A minibinder against a Cellulosilyticum sporulation protein

The target was a homolog of stage 0 sporulation protein A from Cellulosilyticum, possibly a single domain of the full protein. Its binding site was a mostly helical surface on which aliphatic and aromatic side chains lay among acidic and basic ones.

Target sequence: MIRILLYDEEIEERRQLCKQILKYYEAYKLVVQISEFEDYVSVLDALKKENFELVVIAQDGTFSLEVVDRVRHMKPDIKLLWCSDLDFAIRSYDVQAKYFLKKPISEETLAQALKKCELTS

Starting minibinder, 89 residues: GVKMDREKALLLLEALRKNGNKEVIKVFKDLVGENASIEEAEDFLIEFKKFAEEDEELGATKKEIRRIGRVIMDYVFKNKENYKEFLKQ

The two are predicted to dock like this:
């Protein structure tokens, strides 16, 4: 079972992302569990208590910078996918994200990002 | 670290409800310290969230708990911005 953390305070967008991620891994016949969070303190608490193979940060604004930096600090080796309304592609190198997506996110670009996370091997 | 109790949780909630973000930050600094680390702030907020969710008499809403957390972490992260610049050199 692949455990994924998904953080986005926008509920409709988060549910759409959750569906698309599930659809991607279902095509590979992989069992995935996605833990969805709408607030930073819950993300932090989950990271301290549970293990995840992938962390997807889709929180908007400059706060997202702080979140991804903190996640990388807490989990030096965790696979990180970063989606944002702001263009942080260069900054994503600093946190060793597997991929950065500028919103809006298409099904195709999300699939490319998930492929880079290499959870199917 | 700071032990969470009803009095402290109510101070944060009343600060948000009556005065807003600036007062939330002032209460946080009074309780935890002017130079709280990121870890200290995070541990404080985990305890606050747990206490506020479990104590029915506080009447804390999910929105209030989330807002207090966001306001405090925005403050703490801003004080650590120079650390990010150091890592980029």
């Amino acid at each position: 079972m692949i455990r994924i953390l998904l953080y986005d305070e926008e509920i409709e967008e988060r549910r759409q992302l959750c569906k698309q991620i599930l659809k991607y891994y279902e095509a590979y016949k992989l069992v995935v569990q996605i833990s969805e969070f709408e607030d930073y303190v819950s993300v932090l608490d989950a990271l301290k208590k549970e293990n995840f193979e992938l962390v997807v940060i889709a929180q908007d604004g400059t706060f997202s910078l702080e979140v991804v930096d903190r996640v990388r600090h807490m989990k030096p080796d965790i696979k990180l996918l970063w989606c944002s309304d702001l263009d942080f592609a260069i900054r994503s190198y600093d946190v060793q994200a597997k991929y950065f997506l500028k919103k809006p996110i298409s099904e195709e670009t999300l699939a490319q990002a998930l492929k880079k996370c290499e959870l199917t091997s | 670290g700071v032990k969470m109790d009803r009095e402290k949780a109510l101070l944060l909630l009343e600060a948000l409800r009556k005065n807003g973000n600036k007062e939330v930050i002032k209460v946080f600094k009074d309780l935890v310290g002017e130079n709280a680390s990121i870890e200290e702030a995070e541990d404080f907020l985990i305890e606050f969230k747990k206490f506020a969710e479990e104590d029915e008499e506080l009447g804390a809403t999910k929105k209030e708990i989330r807002r207090i957390g966001r306001v405090i972490m925005d403050y703490v992260f801003k004080n650590k911005e120079n650390y990010k610049e150091f890592l980029k050199q």

The binder initially engaged the site through its third and fourth helices. Helix 3 lay across target Tyr40, Val41, Leu44, Asp45, Lys48 and Arg70, while helix 4 covered the area around target Tyr40 and Phe63. Each trial made one mutation in the incumbent, the best design up to that point. All structures and binding effects described here came from computation, and none was measured.

The first trial changed binder Leu45 to Phe, in helix 3, and in silico affinity fell far below that of the starting design. Leucine had rested against target Val41, whereas the variant could not be placed reliably on the target. The larger, rigid ring may have been a poor fit against the small valine.

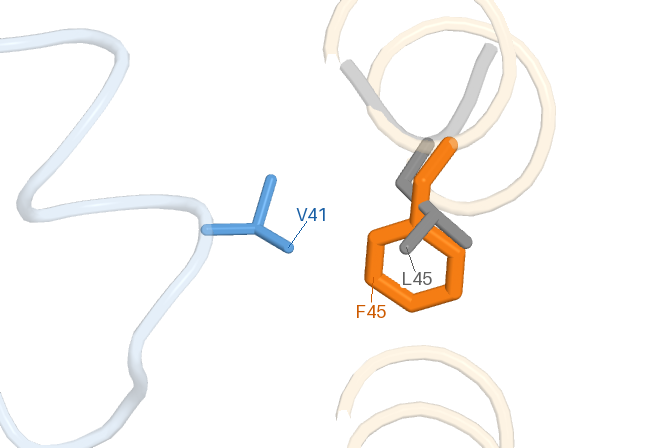
Binder Leu45 to Phe beside target Val41, with the old side chain in gray, the new one in orange and the target residue in blue. Each close-up shows one of several predicted models, with close polar atoms joined by dashes; a bond that most other predictions lack is treated as absent in the text.

Binder Arg70 to Leu, in helix 4, was predicted to weaken binding. Both side chains lay against target Phe63, so the contacts did not explain the loss. Arginine offers a positive charge as well as a nonpolar stem, and that charge may have been useful with target Glu9 nearby.

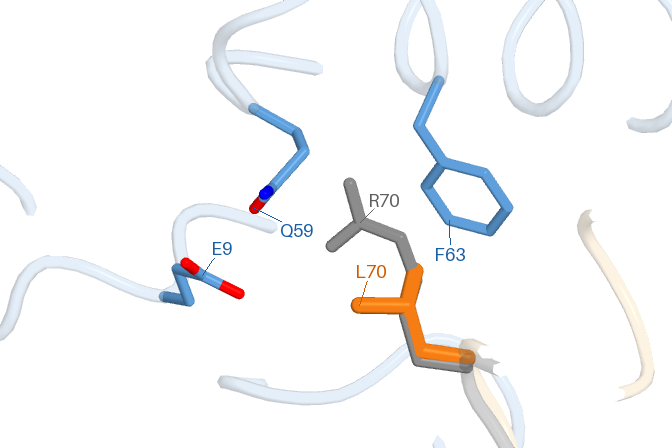
Binder Arg70 to Leu, with target Glu9, Gln59 and Phe63.

With binder Ile38 to Met, in helix 3, modelled engagement was reduced. Isoleucine had sat against target Arg70, which methionine only grazed. Elsewhere, binder Glu42 lost its hydrogen bond to target Tyr40, binder Phe77 left that same ring, and binder Met73 parted from target Phe63. Binder Asp74 also came near the like charge of target Glu66. The branched isoleucine apparently helped to seat both helices.

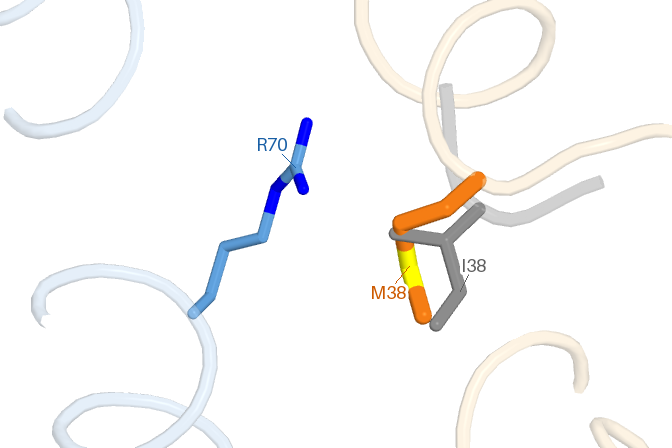
Binder Ile38 to Met beside target Arg70.

For binder Leu45 to Ile, the prediction was much weaker binding. Leucine's contact with target Val41 gave way to a complex with no dependable arrangement. Isoleucine matches leucine in size but branches closer to the backbone. Together with the phenylalanine result, this suggested that the position needed a particular shape as well as nonpolar character.

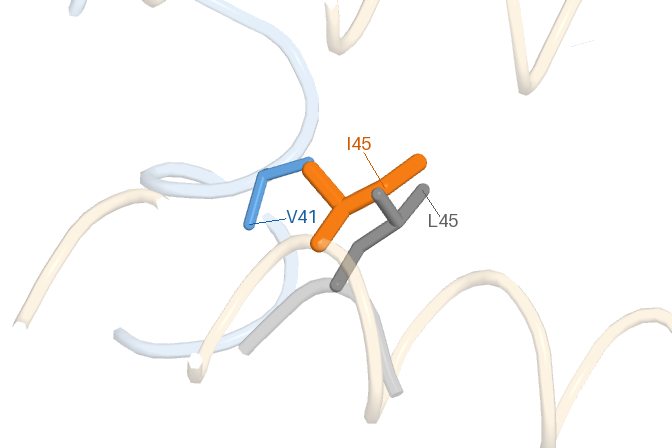
Binder Leu45 to Ile beside target Val41.

Changing binder Lys49 to Met, in helix 3, improved computed affinity over the incumbent. Lysine had touched target Val41, and methionine extended that contact to target Ser42 and Asp45. Binder Lys50 gained a salt bridge to target Asp45, although it also approached the positive target Lys49, and binder Arg66 settled against target Glu38. A flexible, uncharged chain probably lay more easily along this surface than one whose charged tip needed water. The mutation was carried forward.

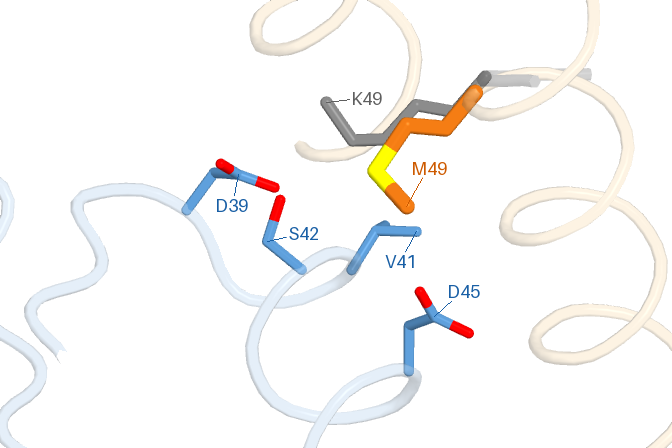
Binder Lys49 to Met, with target Asp39, Val41, Ser42 and Asp45.

Binder Asn82 to Lys, in helix 4, was predicted to strengthen binding. Neither residue made lasting contact with the target, so the interface offered no direct explanation. Lysine's greater preference for helices, or a distant attraction to acidic target residues, may have contributed. Lys82 joined Met49 in the incumbent.

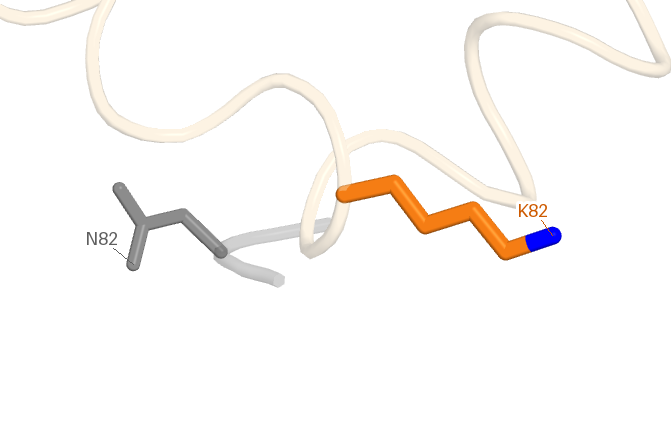
Binder Asn82 to Lys, with the old binder laid onto the new pose and no target residue close enough to draw.

After binder Leu87 to Asn, modelled engagement was comparable to the incumbent's. This loop position near the end of the chain had no steady contact with the target in either form, which probably explained its indifference to a polar replacement. Leucine was retained.

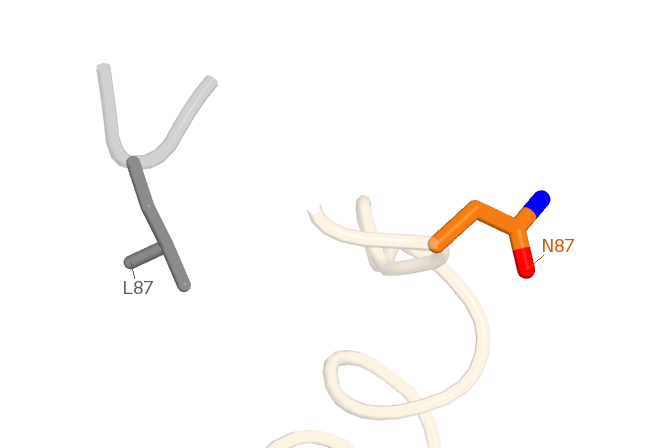
Binder Leu87 to Asn, with the old binder superimposed on the new pose and no target residue within drawing range.

The prediction for binder Asp43 to Leu, in helix 3, was reduced binding. Aspartate had formed a salt bridge with target Lys48, whereas leucine hardly reached it. The mutation seemed to surrender a charge pair without burying enough nonpolar surface to compensate.

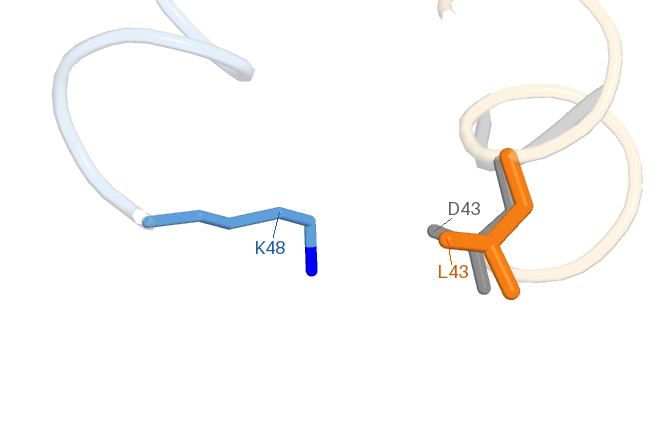
Binder Asp43 to Leu beside target Lys48.

Reverting binder Met49 to Lys lowered affinity in silico. The side chain kept its contact with target Val41 but withdrew from Ser42 and Asp45, and the salt bridge between binder Lys50 and target Asp45 disappeared. This mirrored the earlier gain, now with binder Lys82 present, and supported the idea that methionine also helped to position its neighbour. Met49 stayed.

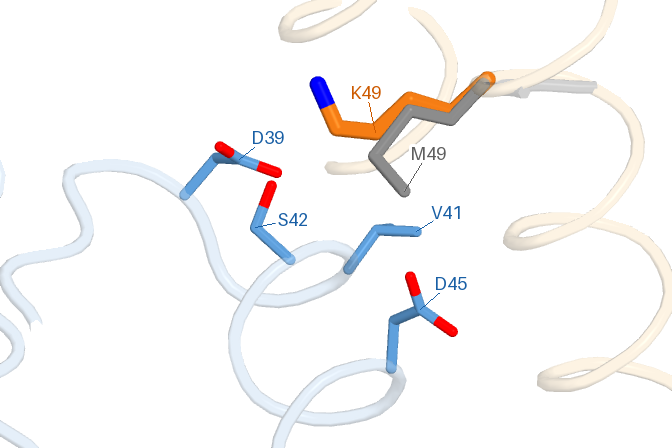
Binder Met49 to Lys, with target Asp39, Val41, Ser42 and Asp45.

Binder Lys50 to His, in helix 3, was predicted to tighten binding. Lysine had paired with target Asp45 at the price of lying near target Lys49. Histidine formed hydrogen bonds to both and rested against the aspartate. Its largely neutral ring can donate and accept hydrogen bonds, which plausibly suited two adjacent, opposite charges better than a cation did. The incumbent now carried Met49, His50 and Lys82.

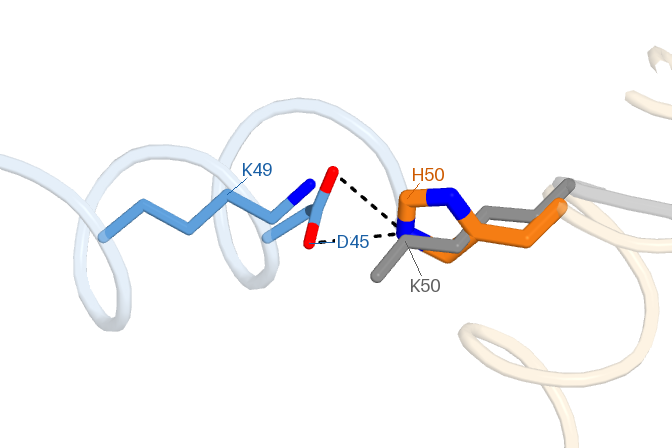
Binder Lys50 to His, with target Asp45 and Lys49.

With binder Asp74 to Glu, in helix 4, computed engagement remained about level. Both acids leaned against target Phe63, and the extra methylene group found no new partner. The incumbent kept its aspartate.

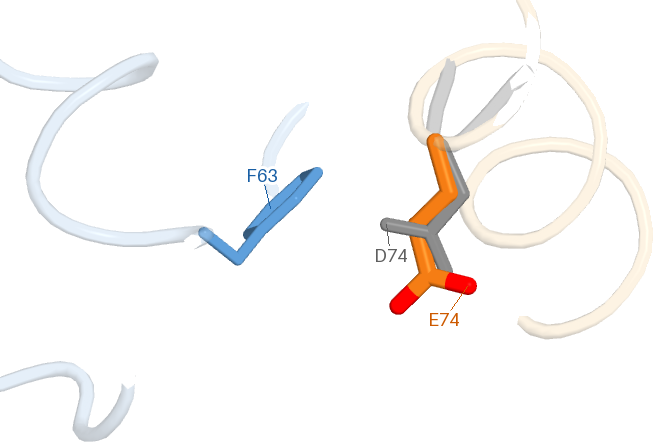
Binder Asp74 to Glu beside target Phe63.

For binder Glu42 to Leu, in helix 3, the prediction was a large loss of binding. Glutamate had made a hydrogen bond to target Tyr40, lain against target Leu44 and formed a salt bridge with target Arg70. With leucine, no trustworthy binding geometry emerged. A hydrocarbon side chain could supply neither polar interaction, a likely reason for the loss.

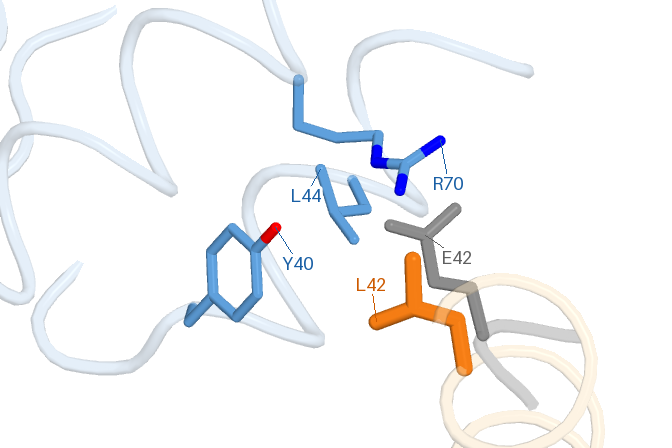
Binder Glu42 to Leu, with target Tyr40, Leu44 and Arg70.

On changing binder Glu39 to Leu, also in helix 3, computed affinity declined relative to the incumbent. A salt bridge to target Arg70 was replaced by glancing contacts with that arginine and target Lys48. Binder Glu42 gained packing against the arginine, while binder Phe77 lost it. As at binder position 43, an acid appeared to suit this basic part of the site better than leucine.

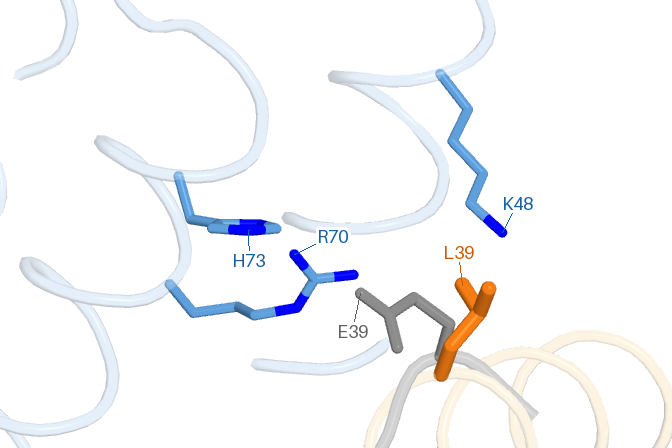
Binder Glu39 to Leu, with target Lys48, Arg70 and His73.

Binder Phe77 to Tyr, in helix 4, was predicted to weaken binding. Phenylalanine had nestled among target Tyr40, Phe63, Glu66 and Arg70. Tyrosine gained a hydrogen bond to Tyr40 but lost touch with Phe63. Meanwhile, binder Glu42 lost its own hydrogen bond to target Tyr40 and gained a salt bridge to target Lys48, and binder Ile38 left target Arg70. The added hydroxyl seemed to disturb more than it contributed.

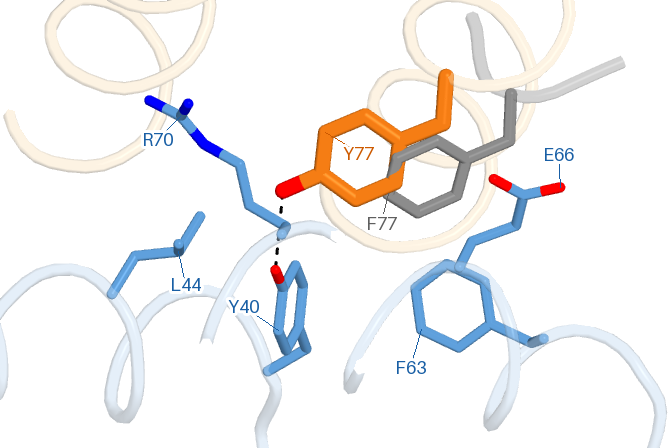
Binder Phe77 to Tyr, with target Tyr40, Leu44, Phe63, Glu66 and Arg70.

With binder Glu42 to Met, modelled engagement dropped sharply. Glutamate's links to target Tyr40, Leu44 and Arg70 again gave way to an uncertain placement of the binder. Since flexible, unbranched methionine shared leucine's fate, the missing carboxylate was a likelier cause than side-chain shape.

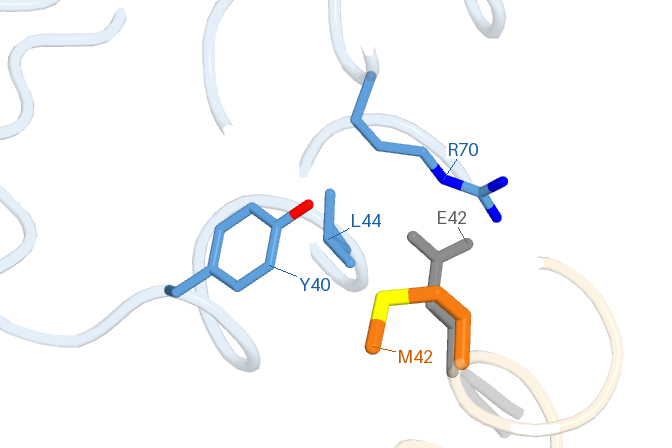
Binder Glu42 to Met, with target Tyr40, Leu44 and Arg70.

The prediction for binder Phe77 to His was greatly reduced binding. Histidine touched target Glu66 and formed a hydrogen bond with it, but gave up phenylalanine's contacts with target Tyr40, Phe63 and Arg70. Binder Glu42 gained packing against target Arg70 while losing its hydrogen bond to Tyr40, and binder Met73 separated from target Phe63. Both polar rings tried here had thus gained a hydrogen bond and fared worse, suggesting that broad nonpolar contact mattered more.

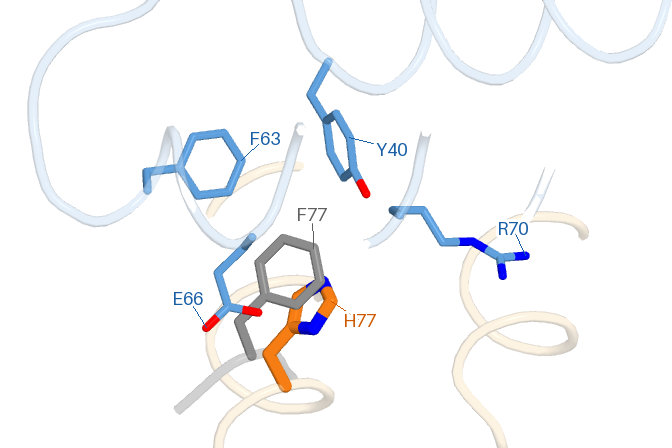
Binder Phe77 to His, with target Tyr40, Phe63, Glu66 and Arg70.

Changing binder Ile46 to His, in helix 3, left in silico affinity far below the incumbent's. Isoleucine had fitted against target Leu44, Asp45 and Lys48, whereas the variant had no well-defined position on the target. Even charged residues present carbon atoms for packing, and a flat, polar ring probably matched that surface poorly.

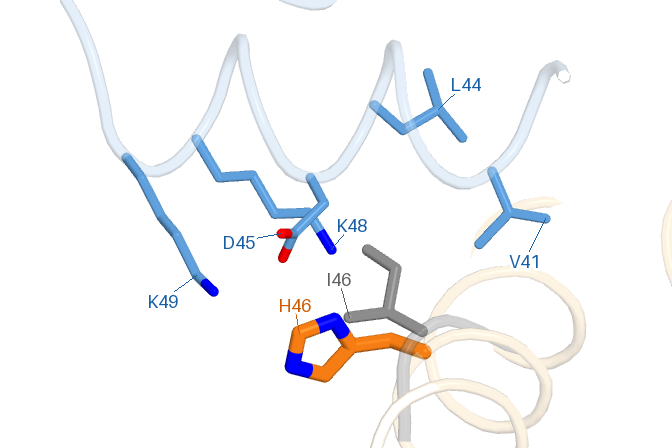
Binder Ile46 to His, with target Val41, Leu44, Asp45, Lys48 and Lys49.

The best design overall combined Lys49 to Met, Lys50 to His and Asn82 to Lys. It was predicted to bind far better than the starting design, and its interface was modelled with confidence.

Final sequence: GVKMDREKALLLLEALRKNGNKEVIKVFKDLVGENASIEEAEDFLIEFMHFAEEDEELGATKKEIRRIGRVIMDYVFKNKEKYKEFLKQ

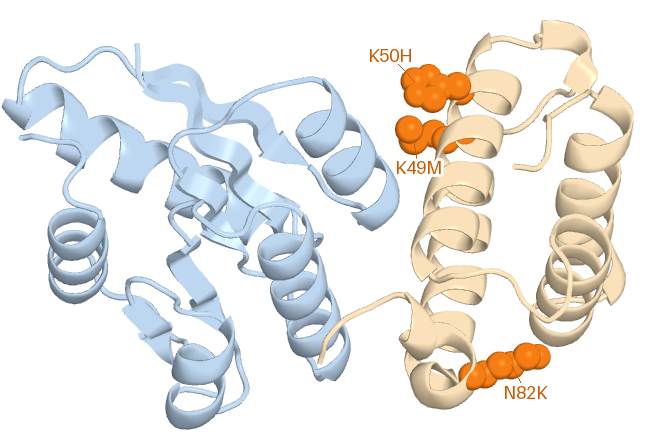
The whole final complex, with the target in pale blue, the binder in pale orange and the side chains that differ from the start as orange spheres.

Taken together, the predictions favored an interface built on binder Glu42, Leu45, Ile46 and Phe77. Position 42 called for a carboxylate linking target Tyr40 and Arg70, position 45 for leucine against target Val41, and position 46 for an aliphatic chain beside target Leu44. Position 77 did best with a nonpolar ring reaching both target Tyr40 and Phe63.

Around this core, the predictions favored acids at binder positions 39 and 43, facing target Arg70 and Lys48 respectively, and isoleucine at position 38. Near target Asp45, they preferred binder Met49 and His50 to lysines. They also favored binder Arg70, which in the final complex lay against target Phe63 and paired with target Glu9, and binder Lys82, for reasons the contacts did not reveal. The changes to avoid, on this computed evidence, were replacing paired acids with nonpolar residues, reshaping the aliphatic side chains that already fitted, and trading the packing of Phe77 for a hydrogen bond.